Reshaping an antibody against small nuclear ribonucleoprotein G

The target is small nuclear ribonucleoprotein G from Dikarya: MSKAAAPDLKKYLDKQVFVQLNGSRKVYGVLRGYDIFLNIVVEDAYEEKSTGEKAPIGSAAIRGNSVIMIEALDKIA

The starting binder is an antibody Fv with VH and VL chains: VH: QVQLQESGPGLVKPSQTLSLTCSFSGFSLSTSYVDLGWIRQPSGKGLEWLAHIGFLGIKAYNPSLKSRLTISKDTSKNQVSLKITSVTAADTAVYFCARFDGSSMGYDSWGQGTLVTVSS VL: DIQMTQSTSSLSASVGDRVTITCRASQSISGYLNWYQQKPGKAVKLLIYWADSLHSGVPSRFSGSGSGTDYTLTISSLQQEDFATYFCQQTYDVILTFGQGTKLEIK

Here is the predicted structure of the unmutated complex.
């Protein structure tokens, strides 16, 4: 994910987000921060398993290059 | 209370390697998602960003000095370091380390700075 | 590199004045712009992040604005302790760059 191609991450800060990762992994959580490399920190996070189970993972730091898409869930809800 | 403290040699001869260390208190690299950076300021001049190391270990360098710079961190010692090879008088400056907080996308805590003079 | 230009290197003002400091980027930086305050003998302070967000503990007389390439720092009623050098910095690119600084002096 590059800043030129990515959504404006500052608008997602402190929002519930959906994060699509490489390898078909899905994470939900609250976006708490990101750095100049577009690495992100999500809190109160869950990983959605292929079975549909949402497994809590707490706080997670996610490499920016593993992020395919990030979406604000507050807007959808 | 968050505090950063730079440590350096004070005086370095031309062509030698300058080594700097920054020690932290009030937060831990092992439990915090923070980035760290080095910035310098020659006397009477502005701030020049040198290097940045992300909380996942990715590094970025000022391209005008890139071949001479190495940033590293030691989580167990709660420290970040910078090396600058082949120094000249142009490397004389006050050197700052700073913490970069991901929630603000900014250097939110700075050390007081350490003066390094390059002189024969 | 994204070049950050503070066209005014030095600015004179009196206590109580409204002061505006400007910063221009060589390309759009989408609000990834910070302001810092530097005083002799003191640690550098982050004032404003993301162009207009006030950092914790910074007095409300400080504000930031701007978009695209043009950004400003405003001090609504200058206080004695606000005489300092102010730097902008972009965080849009992985190669971070500062403006050259604006020194705010007593008139």
């Amino acid at each position: 994910m590059s800043k030129a191609a990515a959504p404006d991450l500052k608008k997602y800060l402190d929002k519930q987000v959906f994060v699509q990762l490489n390898g078909s992994r899905k994470v939900y959580g609250v976006l708490r921060g990101y750095d100049i490399f577009l690495n992100i920190v999500v809190e109160d996070a869950y990983e959605e398993k292929s079975t549909g189970e949402k497994a809590p993972i707490g706080s997670a730091a996610i490499r920016g290059n593993s992020v395919i898409m990030i979406e604000a869930l507050d807007k959808i809800a | 209370q968050v505090q950063l403290q730079e440590s350096g040699p004070g005086l370095v001869k031309p062509s030698q390697t300058l080594s700097l260390t920054c020690s932290f208190s009030g937060f831990s690299l092992s439990t915090s998602y923070v980035d760290l950076g080095w910035i310098r300021q020659p006397s009477g001049k502005g701030l020049e960003w040198l290097a940045h190391i992300g909380f996942l270990g990715i590094k970025a360098y000022n391209p005008s000095l890139k071949s001479r710079l190495t940033i590293s961190k030691d989580t167990s010692k709660n420290q970040v370091s910078l090396k600058i090879t082949s120094v000249t008088a142009a490397d004389t400056a006050v050197y700052f380390c700073a913490r970069f907080d991901g929630s603000s996308m900014g250097y939110d805590s700075w050390g007081q700075g350490t003066l390094v003079t390059v002189s024969s | 590199d994204i070049q950050m230009t503070q066209s005014t290197s030095s600015l004179s003002a009196s206590v109580g004045d409204r002061v505006t400091i400007t910063c221009r980027a060589s390309q759009s930086i989408s609000g990834y712009l910070n302001w810092y305050q530097q005083k002799p003998g003191k640690a550098v302070k982050l004032l404003i992040y993301w162009a207009d967000s006030l950092h914790s503990g910074v007095p409300s007389r400080f504000s930031g604005s701007g978009s695209g390439t043009d950004y400003t720092l405003t001090i609504s009623s200058l206080q004695q302790e606000d005489f300092a050098t102010y730097f902008c910095q972009q965080t849009y690119d992985v190669i971070l760059t500062f403006g050259q600084g604006t020194k705010l002096e007593i008139k």

The site centres on a target loop carrying D35's hydrophobic neighbours I36 and F37, with strand residues such as Y34, N39, V41 and A61 alongside. VH supplies most of the starting contacts, while VL reaches toward target K3, K10 and L13. Numbering is sequential along each chain and follows no antibody scheme. The structures and outcomes here are a model's predictions, plausible but untested by experiment.

What happens when VH F55L and VH G102M are made together? In CDR-H2, F55 rests against target D35, N39, V41 and A61, while G102 in CDR-H3 only grazes target G33 and Y34.

Prediction: a gain, and both substitutions carry forward. VH L55 keeps only faint contact with target D35 and A61. VH M102 lies across target G33, Y34, D35, N39 and V41 and forms a backbone-to-backbone hydrogen bond with Y34, and VH F100 picks up target D35. The flexible methionine seems to take over much of the surface the phenylalanine leaves, though this step cannot separate the two effects.

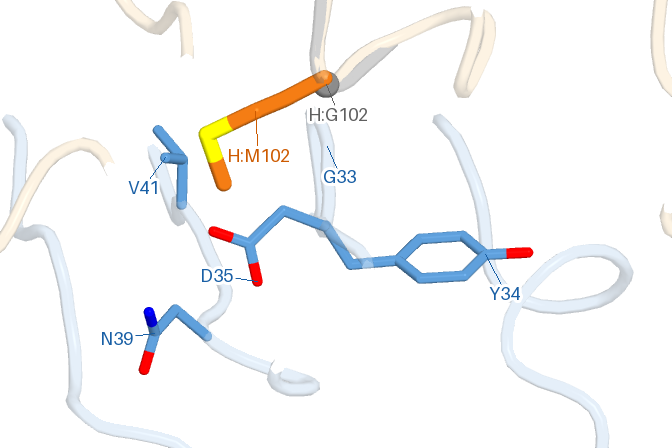
VH G102M beside target G33, Y34, D35, N39 and V41, with the old side chain in gray, the new one in orange and target residues in blue. Only one of the repeated predictions is pictured each time, with dashes for its possible hydrogen bonds; some don't hold up in repeat predictions, and the text doesn't count them.

What does VL I29V do? This CDR-L1 isoleucine has no consistent contact with the target.

Prediction: essentially no change, so isoleucine stays. Valine makes no lasting contact either, which probably explains why trimming one carbon matters so little.

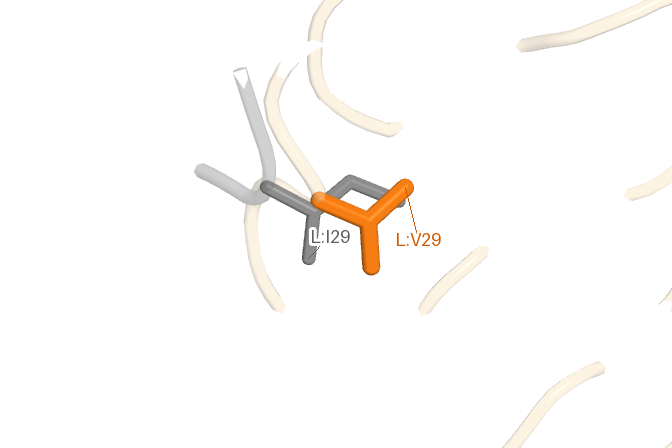
VL I29V, with no target residue near enough to be drawn.

How does VH G54Y fare? The glycine sits in CDR-H2, just brushing target D35 and F37.

Prediction: a loss against the best design so far. Tyrosine presses on both residues, but VH H52 loses target I36 and F37, and VH D35 no longer packs against target D35. The large ring appears to make its own contacts by displacing those of its neighbours.

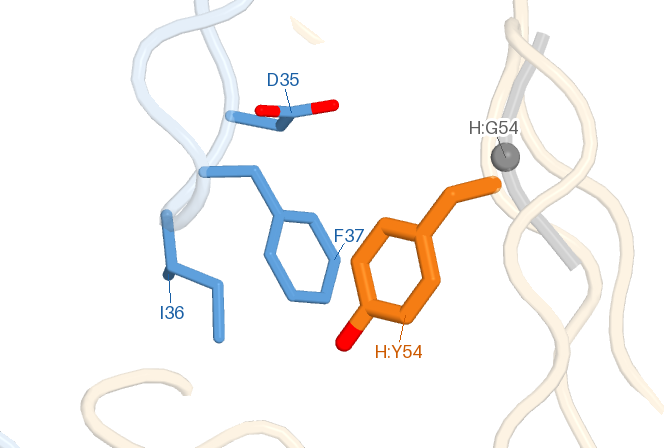
VH G54Y with target D35, I36 and F37.

What about pairing VH A60G with VL Y92L? A60 touches target F37, and Y92 in CDR-L3 meets target K3 through packing and a backbone hydrogen bond.

Prediction: a large loss, and the pair is dropped. The model cannot place this variant reliably, so there are no new contacts to read. Removing the methyl group beside target F37, removing the aromatic ring beside K3, or both could be responsible.

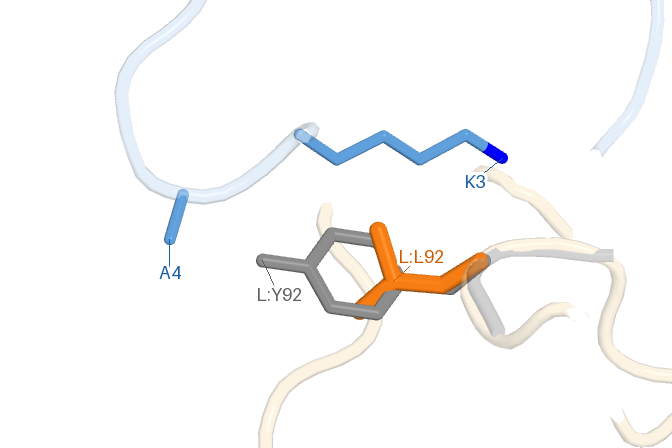
VL Y92L laid onto the earlier design's pose, near target K3 and A4.

What follows from VL Y92W together with VL D93M? Y92 again starts against target K3, while D93 only skims target I36.

Prediction: this pair brings a large loss and leaves the binding arrangement uncertain. A bulkier ring and a lost charge may disturb CDR-L3, but neither can be blamed alone.

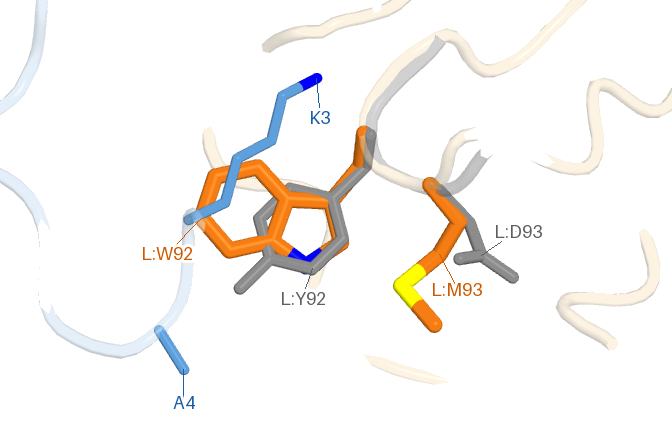
VL Y92W and D93M laid onto the earlier design's pose, near target K3 and A4.

How does the design respond to VH F100A? This CDR-H3 phenylalanine lies against target D35 and I36.

Prediction: a large loss, with no dependable placement on the target. Alanine removes the whole ring, which probably leaves a hollow at the centre of the interface and may also deprive CDR-H3 of support.

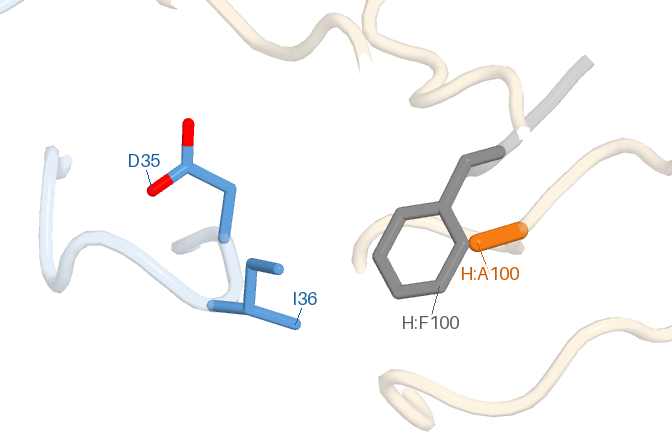
VH F100A with target D35 and I36.

What is the effect of VH A60I? The alanine's methyl group sits against target F37.

Prediction: the loss is large, and the model settles on no clear complex. A branched side chain is more hydrophobic, but it likely needs more room than this spot beside target F37 offers.

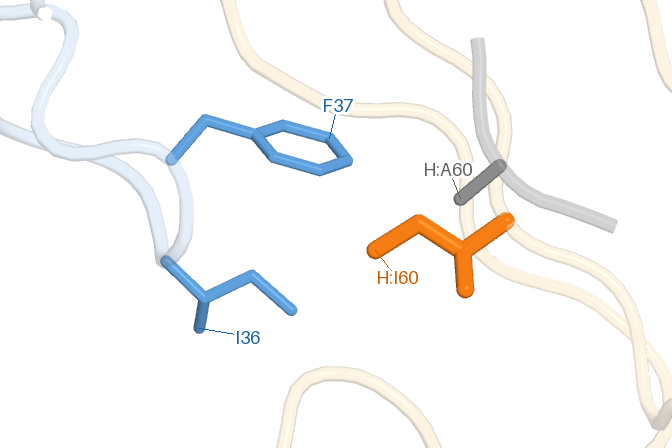
VH A60I with target I36 and F37.

Where does VH D35P lead? This CDR-H1 aspartate touches the target's own D35, putting two negative charges close together.

Prediction: a large loss, again without a trustworthy pose. Proline removes the like charge, but it also restricts the backbone and lacks an amide hydrogen, so it may distort the local structure. The result does not show that aspartate is ideal here.

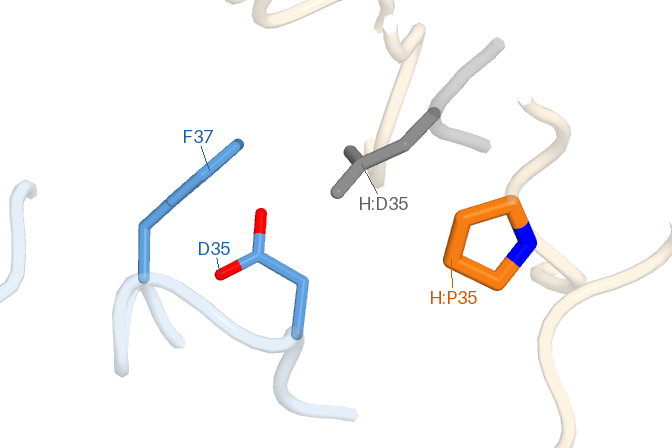
VH D35P with target D35 and F37.

What does VH L56F change? In the best design so far, still the one from the first step, this CDR-H2 leucine contacts target A61 and R63 and has a backbone hydrogen bond to R63.

Prediction: a gain, and F56 is kept. The ring spreads over target N39, A61, I62 and R63, although the hydrogen bond is no longer seen. Farther away, VL Y32 hydrogen-bonds to the backbone of target A6, VL Y32 and Y92 both meet target P7, and Y92 stops packing against K3. A broad, flat side chain plausibly covers this strand surface better than leucine does, and the VL shifts may contribute.

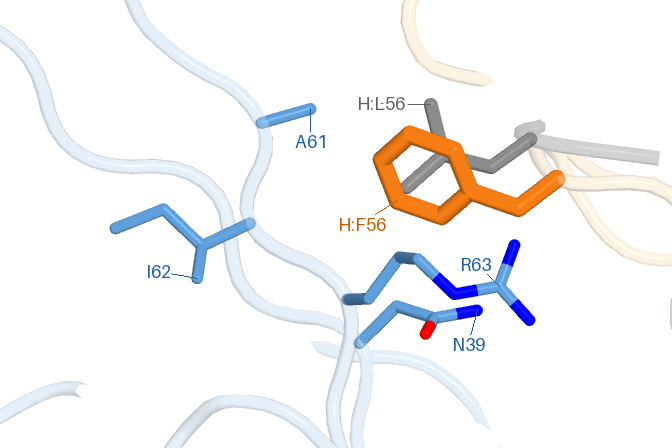
VH L56F with target N39, A61, I62 and R63.

How do VH S103D and VL Y92F work out together? S103 lightly touches target L13, R32 and G33, and Y92 now rests on target P7.

Prediction: a large loss, so neither is retained. An aspartate near target R32 might seem able to form a salt bridge, but the model yields no reliable complex to show one. The cost could come from the added charge, the missing tyrosine hydroxyl, or both.

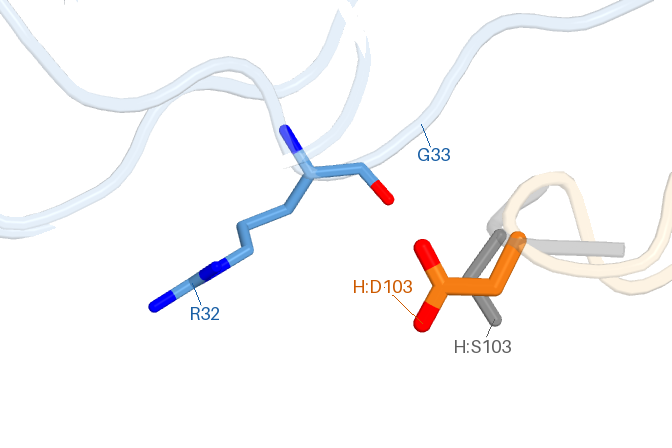
VH S103D laid onto the earlier design's pose, near target R32 and G33.

What comes of VH I58L? This CDR-H2 isoleucine leans on target F37.

Prediction: about level with the best design so far, which stays as it is. Leucine also reaches target F37, while VH Y33 loses its packing against target S59. The two isomers seem to offer F37 much the same hydrophobic surface.

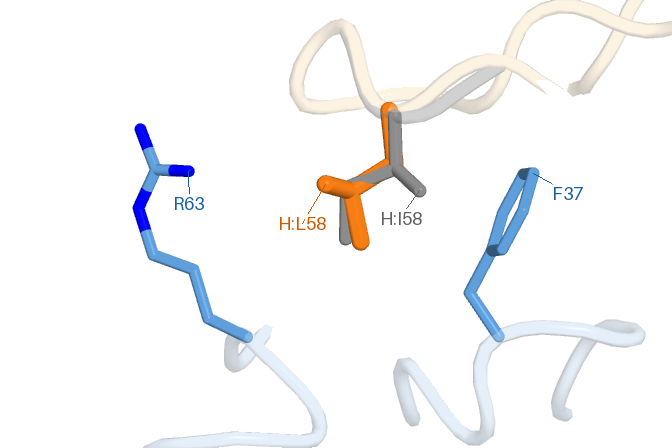
VH I58L with target F37 and R63.

And what of VH I58E? The starting point is the same isoleucine against target F37.

Prediction: this step gives a gain, and E58 carries forward. Glutamate keeps the F37 contact and adds a hydrogen bond to target N39, while the VL contacts with target A6 and P7 disappear. Its methylene groups probably provide enough packing, leaving the carboxylate to engage a polar partner that neither isoleucine nor leucine can use.

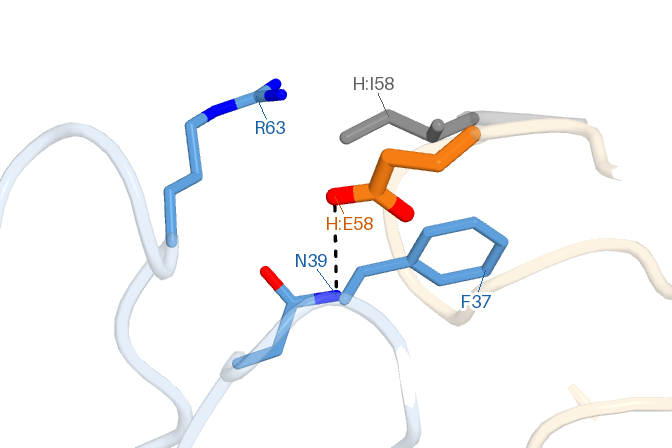
VH I58E with target F37, N39 and R63.

How does VH G54N compare? The glycine still makes only glancing contact with target D35 and F37.

Prediction: a large loss. Asparagine hydrogen-bonds to target D35 and packs against F37, and VH F100 gains contact with target I36, so the contacts do not explain the result. Since tyrosine also loses here, the position may need glycine's small size or backbone freedom.

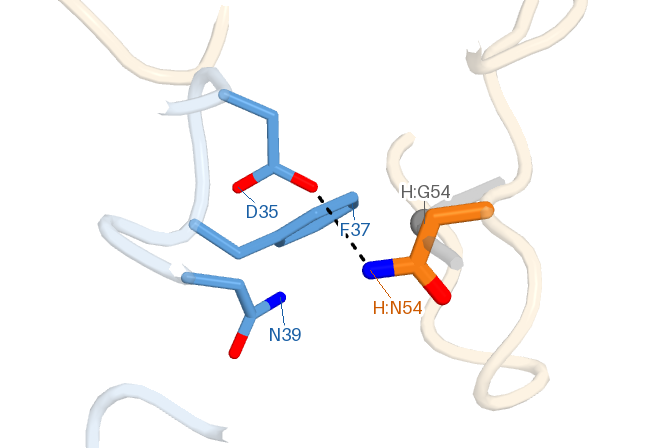
VH G54N with target D35, F37 and N39.

What does reversing a charge with VH K59D do? The lysine is at the very edge of contact with target F37.

Prediction: no appreciable difference, and lysine remains. Aspartate is just as marginal to target F37, suggesting that charge here has little bearing on the interface.

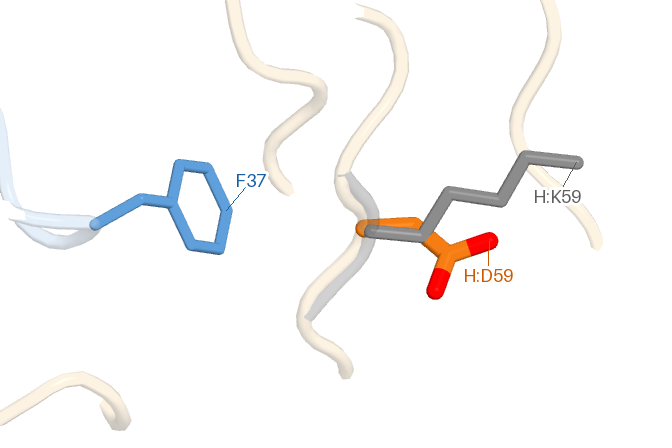
VH K59D with target F37.

What results from combining VH E58R and VH M105V? E58 touches target F37 and hydrogen-bonds to N39, while M105 in CDR-H3 spans target Y34, D35 and I36.

Prediction: a loss, and both are set aside. Arginine holds on to target F37 but lacks the N39 bond, and the shorter valine reaches only target Y34. Elsewhere, VH Y33 gains a hydrogen bond to target S59 and VH F100 meets target I36, while VL Y32 gains packing against target K3 and loses its hydrogen bond to Y34. The contacts surrendered by either substitution could account for the decline.

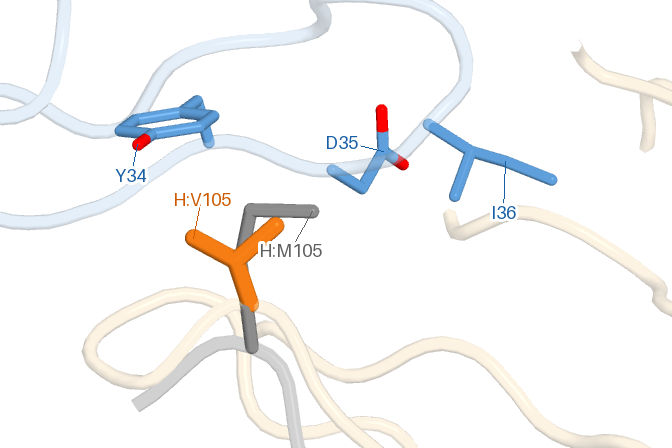
VH M105V with target Y34, D35 and I36.

The best design overall carries VH F55L, L56F, I58E and G102M with VL unchanged, a large predicted gain over the start with a confidently modelled interface.

Its sequence is: VH: QVQLQESGPGLVKPSQTLSLTCSFSGFSLSTSYVDLGWIRQPSGKGLEWLAHIGLFGEKAYNPSLKSRLTISKDTSKNQVSLKITSVTAADTAVYFCARFDMSSMGYDSWGQGTLVTVSS VL: DIQMTQSTSSLSASVGDRVTITCRASQSISGYLNWYQQKPGKAVKLLIYWADSLHSGVPSRFSGSGSGTDYTLTISSLQQEDFATYFCQQTYDVILTFGQGTKLEIK

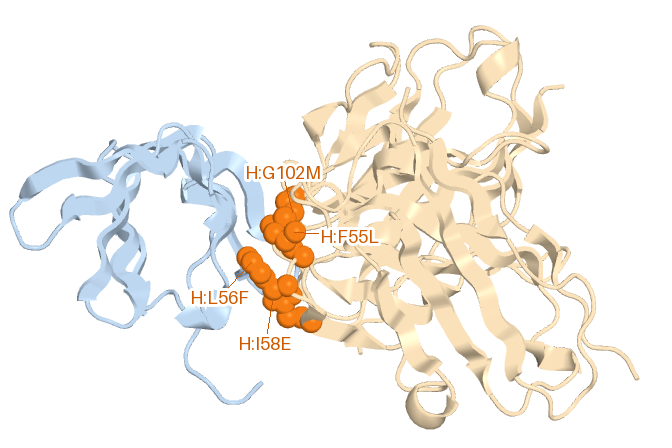
The whole final complex, with the target in pale blue, the binder in pale orange and side chains that differ from the start as orange spheres.

The predictions favor a binder that covers target Y34 through V41 with closely fitted, mostly hydrophobic side chains. In CDR-H3 that means an aromatic ring at VH 100 and long, flexible side chains at VH 102 and 105, though the evidence for both methionines comes from paired substitutions. In CDR-H2 they favor an aromatic at VH 56 over target A61 to R63, and a residue at VH 58 that can both touch F37 and hydrogen-bond to N39. Around this core, VH Y33 covers target V41 and S59 to A61, VH H52 meets I36 and F37, VL Y32 and W50 flank Y34, and VL V94 touches I36.

They disfavor enlarging VH G54 or A60 beside target F37, stripping the ring from VH F100, and putting proline at VH 35. VL Y92 deserves caution too: every variant that changes it shows a large predicted loss, although always alongside another substitution. New contacts alone do not guarantee a predicted gain, so the small residues beside the target loop are best left small.